Designing a minibinder against a DUF6508 protein from Acidiphilium

A phenylalanine stands on a loop near the start of the target, a DUF6508 domain-containing protein from Acidiphilium. Its ring marks one side of the site for a helical, 92-residue minibinder. The structures and binding effects described here all come from computer prediction, with no laboratory test behind them.

Target sequence: MASNRRTPTFADAPNEDAFDASNLEERLAAIAAFLPVFENPAFTFGKLERGTRSSEIVEIPAFSTLKEAESFVRTAYEAEWVYPFSWTDWVDTDEAKRLRNDPSFLAQADERQLAKLLTASIRADRFCDGALATDYETGLLTNILRRAAALLAIHRSAT

Starting binder: SIIENAIKQLKQILEDAIENQEIITDEQIKQKEEEIEELFREALEKLSEEEQKELIEKATELVKQLLKENPNLTPKVRKFLLPTGQYLQWME

Predicted complex (target, then binder):
Amino acid sequence: MASNRRTPTFADAPNEDAFDASNLEERLAAIAAFLPVFENPAFTFGKLERGTRSSEIVEIPAFSTLKEAESFVRTAYEAEWVYPFSWTDWVDTDEAKRLRNDPSFLAQADERQLAKLLTASIRADRFCDGALATDYETGLLTNILRRAAALLAIHRSAT
Amino acid sequence: SIIENAIKQLKQILEDAIENQEIITDEQIKQKEEEIEELFREALEKLSEEEQKELIEKATELVKQLLKENPNLTPKVRKFLLPTGQYLQWME
């Protein structure tokens, strides 16, 4: 009788087949909704930009930008774009390096590859300050969302 | 507290690997991984769901701080610390 383990072991890294492929249209829509936010030149993951205050406004734009960044990360978790797999092994593979460094290759990525990229960026940020912000500044995150939007359009056209 | 003791023990395991990074073997890394697994199994068993989340968050911050303080780790020990952080994320 197989037992259900409550705590993981280092040897029990989930394999790639554990990616949940259900409800992808809704999950793609959830993250693609952030594409206009990422394409706004005033958006940053922690820099003051186009939010220079006028004499009538006391709010600091960095707080508004931070809330959008936090909302994106929360949405990625809630829509299961961040999922348990051995991202620390995967980031050293040729696949990961190519997805990160070749925009044409990323433009052809499937949903699992997008989830691996998002998982690696978001989880690495918990251990390496600025990892997620760097991936935004290089254009990687925006290209991930552009591919998510393209995949969403494919799902919708296949009704 | 159970959380403070668990964090202290985790810190000792990770710092021992860092201190001995030039000579540590793969077998010693596997033994430390087993120690971490047992440490968390024992601690989580005694903790409420909210306390478990607190333990995992504090352990994650410890790994982050050790990586920040030790930017020149050998590849073997860096690969031990990052997978420890990954292990913690699997428990979330």

That phenylalanine is the target's F10, and the binder's second and fourth helices meet it. The third helix lies against the target's R126 and F127. Every swap is made in the binder and judged against the template, meaning the best design so far.

Q: Binder R41, in helix 2, only grazes target T7. What does R41K do?

A: Predicted binding is essentially unchanged, and the template stays. The model cannot place this design reliably, so the lysine's contacts are unknown.

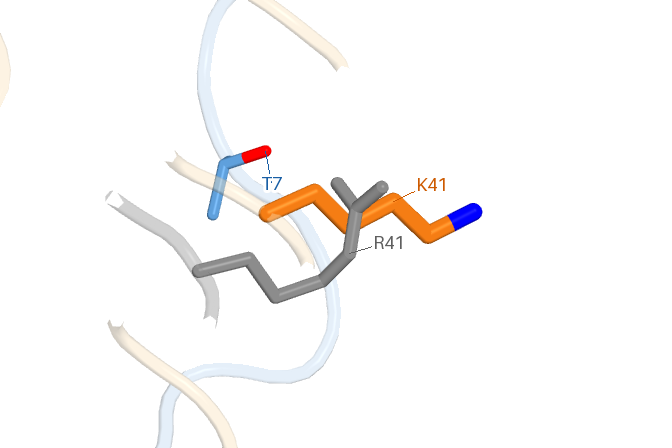
R41K beside target T7, with the old side chain gray, the new one orange and the target blue. These views use one predicted model apiece and draw its polar contacts as dashes; the text counts only contacts that most of the models share.

Q: Binder K64 lies against target F127 and forms a salt bridge with D129. P83 brushes target F10 and T88, while Q86 hydrogen-bonds along S86, W87 and T88. What about K64F, P83I and Q86H together?

A: The design is predicted to bind worse and is dropped. Its position on the target is uncertain. Disturbing the salt bridge or glutamine's hydrogen bonds could be responsible.

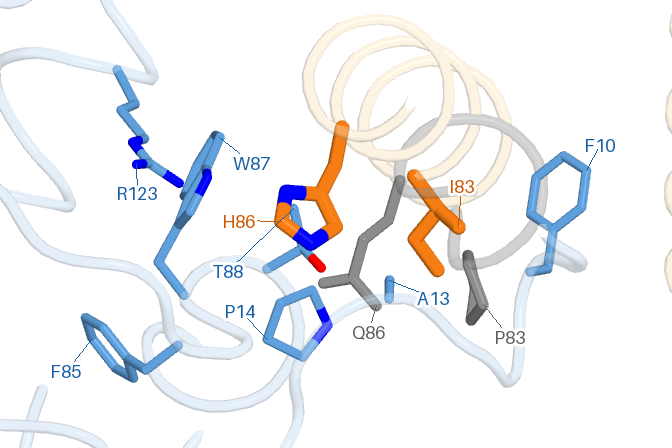
Q86H and P83I near target F10, W87 and T88.

Q: In binder helix 4, T84 rests on target F10 and G85 skims F127. How do T84F and G85R fare?

A: They come out behind in the prediction, with no dependable arrangement, and are discarded. Both add considerable bulk, perhaps more than this face of the helix can fit.

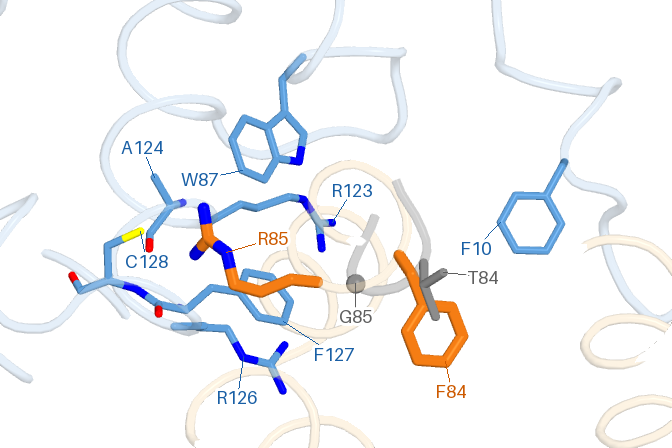
T84F and G85R on the template's pose, near target F10 and F127.

Q: In binder helix 3, E57 lightly touches target R126, and T60 sits against R126 and F127. What follows from E57R and T60A?

A: Predicted binding is reduced, so the template stands. The model settles on no clear complex. Arginine may repel the target's arginine, and alanine offers less surface for contact.

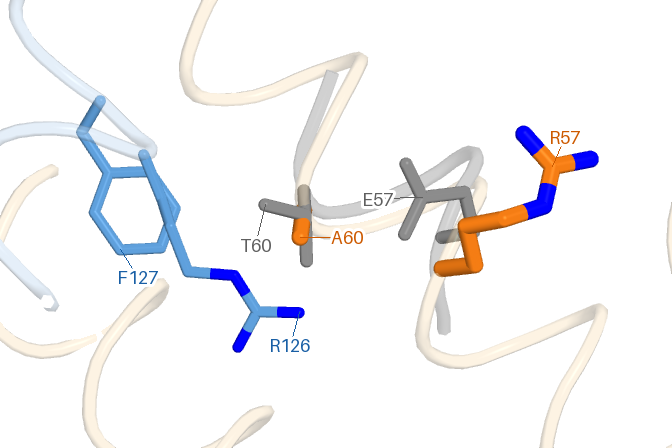
T60A and E57R beside target R126 and F127.

Q: Binder T60 meets target R126 and F127, while Y87 covers target P8, T9 and F10 and hydrogen-bonds to the P8 backbone. What about T60Q with Y87R?

A: The pair is predicted to be harmful and is left behind. No trustworthy placement emerges, but a charged side chain at 87 may suit the greasy proline and phenylalanine poorly.

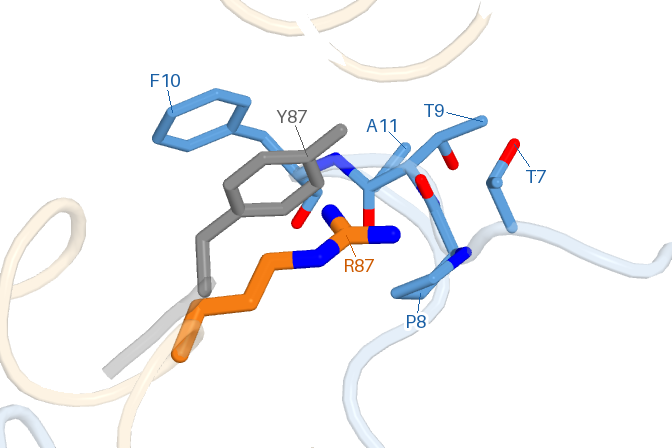
Y87R on the template's pose, near target P8, T9 and F10.

Q: Binder E61, in helix 3, makes no lasting contact with the target. What does E61D do?

A: Predicted binding is greatly improved, and this becomes the template. D61 forms a salt bridge with target R126. The charge is the same as before, so the gain probably comes from geometry: the shorter, less flexible side chain may hold its carboxylate where the arginine can reach it.

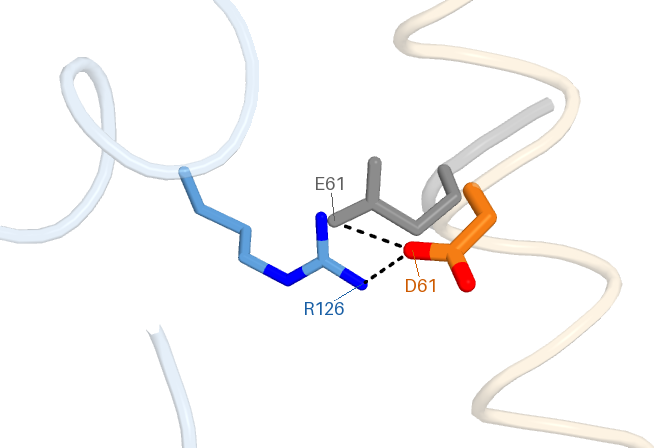
E61D beside target R126.

Q: Binder L44, in helix 2, just reaches target T7, and T60 still leans on R126 and F127. How do L44E and T60K fare?

A: The design comes out ahead in the prediction and is the new template. E44 has no stable target contact. K60 lies against the same residues as threonine did, despite bringing its positive charge near R126, a clash the binder's neighboring acids may soften. Elsewhere, binder Q89 hydrogen-bonds to target W87 and the R123 backbone, and W90 gains contact with D12. Neither swap can be credited alone.

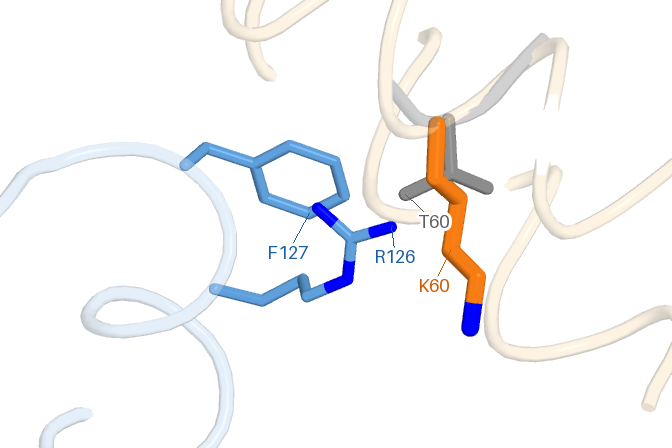
T60K beside target R126 and F127.

Q: Binder K64 rests on target F127 and pairs with D129. What happens with K64M alone?

A: It is predicted to bind much worse and is not kept. The model loses a clear placement. Methionine retains a long, flexible chain but has no charge, which suggests that the salt bridge matters.

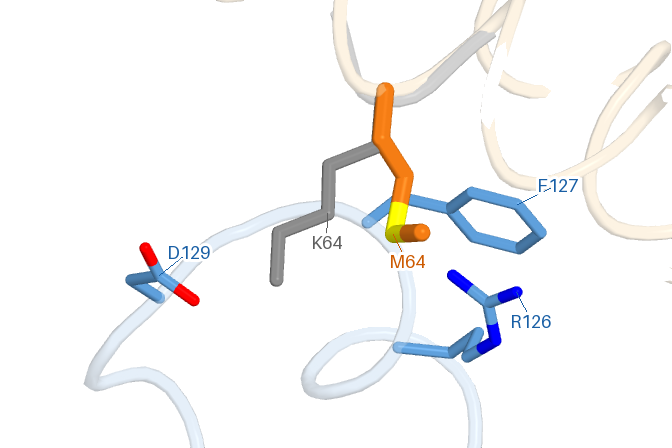
K64M on the template's pose, near target F127 and D129.

Q: Binder K60 lies along target R126 and F127, and D61 bridges to R126. What about K60R with D61G?

A: Predicted binding is sharply reduced, leaving the template in place. The complex is too uncertain to read. Glycine removes the acid and tends to loosen helices, though the added arginine could share the blame.

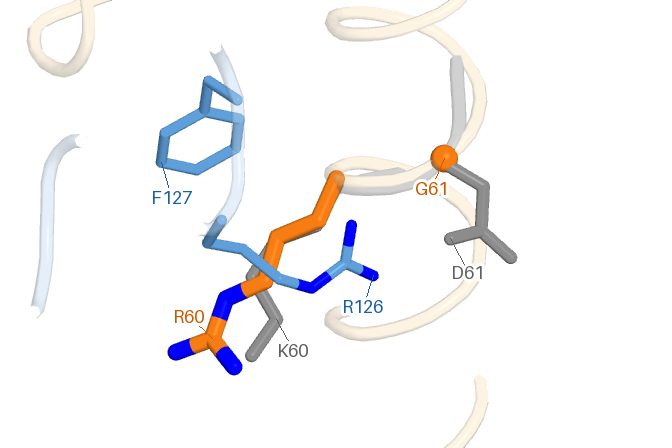
K60R and D61G on the template's pose, near target R126 and F127.

Q: Binder E57 now has a salt bridge with target R126. T84 touches F10, and Y87 spans P8, T9 and F10. What do E57W, T84Y and Y87M do?

A: Together they are predicted to be very harmful, and none is retained. With no reliable structure, the lost acid and crowding at 84 are only suspects.

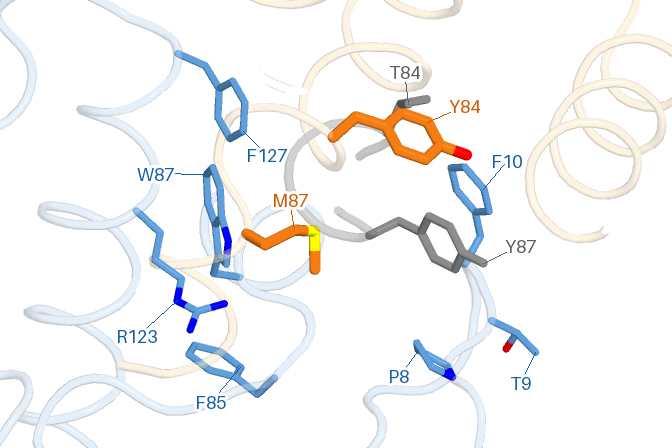
Y87M and T84Y on the template's pose, near target P8, T9 and F10.

Q: Binder D61 pairs with target R126. How does D61F fare by itself?

A: It comes out far behind in the prediction and is set aside. The model cannot dock it convincingly. An aromatic ring can stack against arginine, but here that seems a poor substitute for a short acid.

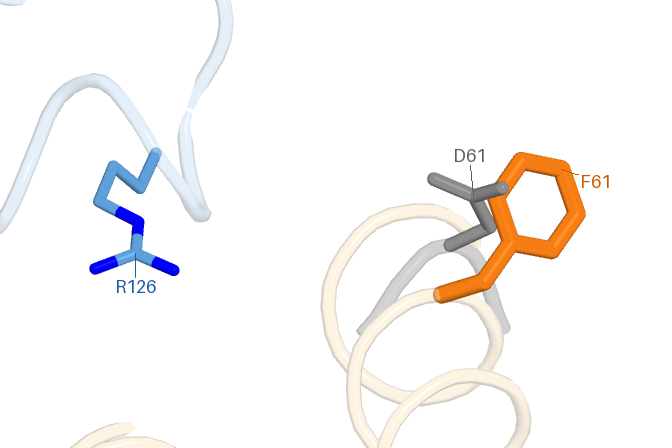
D61F beside target R126.

Q: Binder P83 brushes target F10 and T88, and E92, at the chain's end, grazes R123. What follows from P83F and E92D?

A: The design is predicted to bind much worse, so the template holds. F83 contacts target F10 and A13, D92 finds no steady partner, and binder K79 gains a salt bridge with D89. However, both E57 and D61 lose their bridges to target R126. The large ring may shift the binder, buying local contact at a cost across the site.

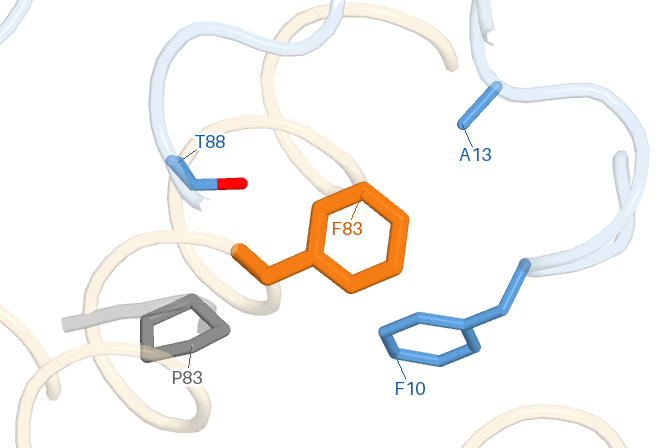
P83F near target F10, A13 and T88.

Q: Binder E37 contacts target T9 and F10 and hydrogen-bonds to the F10 backbone. K64 engages F127 and D129, and M91 touches P8. What about E37Y, K64L and M91I?

A: Predicted binding is greatly reduced, and the swaps are dropped. The placement is doubtful. Losing lysine's charge, as in K64M, might be enough, so little can be said of the other two.

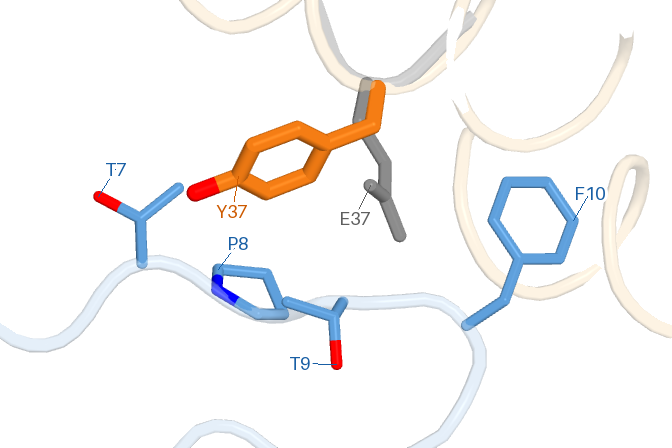
E37Y on the template's pose, near target T9 and F10.

Q: Binder L67, in helix 3, makes glancing contact with target F127. What does L67I do?

A: It is predicted to be helpful and joins the template. I67 lightly touches target F127 and C128, while binder Q89 loses its hydrogen bond to W87. These contacts do not explain the gain well.

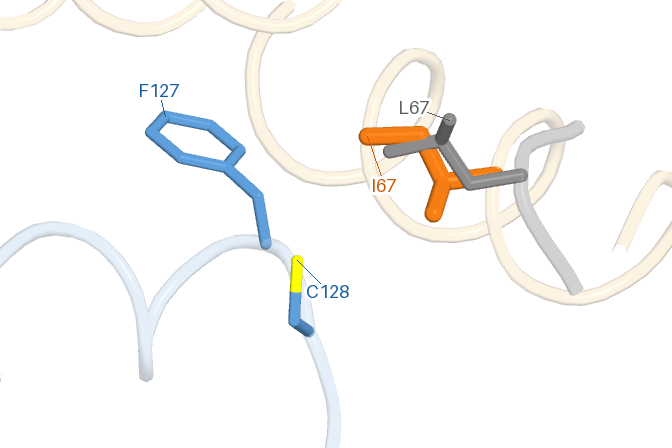
L67I beside target F127 and C128.

Q: Binder R41 grazes target T7, R78 grazes C128, and L82 skims W87, T88, F127 and C128. How do R41V, R78K and L82F fare?

A: They come out well behind in the prediction and are not carried forward. No firm arrangement appears. Phenylalanine might crowd position 82, but its effect cannot be separated from the others.

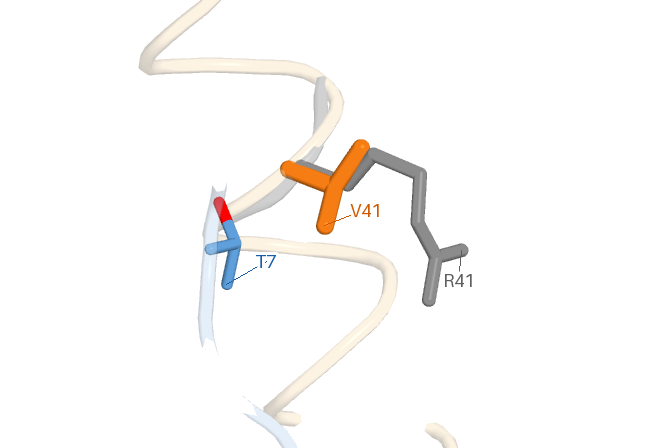
R41V on the template's pose, near target T7.

Q: Binder E33 rests on target F10, P83 now sits against F10 and T88, and Y87 covers P8, T9 and F10. What about E33M, P83M and Y87L?

A: Predicted binding is improved, and all three are kept. Each new side chain meets the same target residues as its predecessor. Binder K79 gains contact with target D89 and loses a hydrogen bond to the T88 backbone. Flexible, nonpolar chains may fit around F10 more snugly, though no single swap can claim the gain.

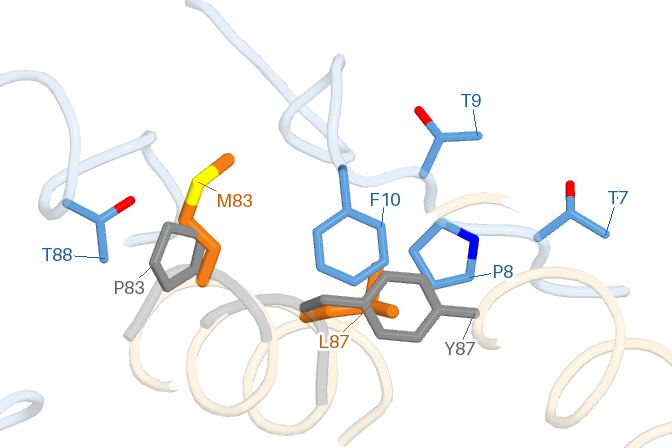
Y87L and P83M near target P8, F10 and T88.

This last design is the best overall. It carries E33M, L44E, T60K, E61D, L67I, P83M and Y87L, and is predicted to bind far better than the start, with a confidently modelled interface.

Final binder: SIIENAIKQLKQILEDAIENQEIITDEQIKQKMEEIEELFREAEEKLSEEEQKELIEKAKDLVKQLIKENPNLTPKVRKFLLMTGQLLQWME

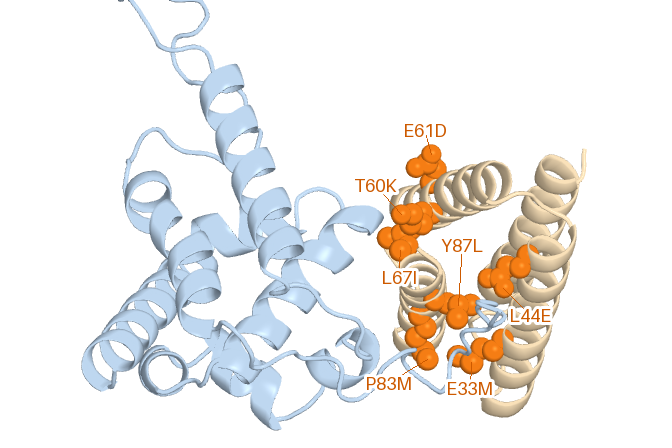
The final complex, with the target pale blue, the binder pale orange and the changed side chains as orange spheres.

So what does this target want? Around its P8 and F10, the predictions favor nonpolar binder side chains: M33, I36, M83, L87 and M91, with W90 spreading from P8 across to P84 and S86. Polar contacts accompany them throughout the best design, with binder E37 bonding to the F10 backbone, Q86 bonding along target S86 to T88, and K79 pairing with target D89 and D92. These were retained rather than tested individually.

Across the site, the predictions favor complementary charges. Target R126 takes binder E57 and, most clearly, a short acid at 61. Target D129 takes a lysine at 64, which also lies against F127 alongside binder K60 and V63, with I67 at the edge. The model argues against removing the charge at 61 or 64. More tentatively, since those swaps came in groups, it disfavors new aromatic rings at 82 to 84 and arginine at 57 or 87.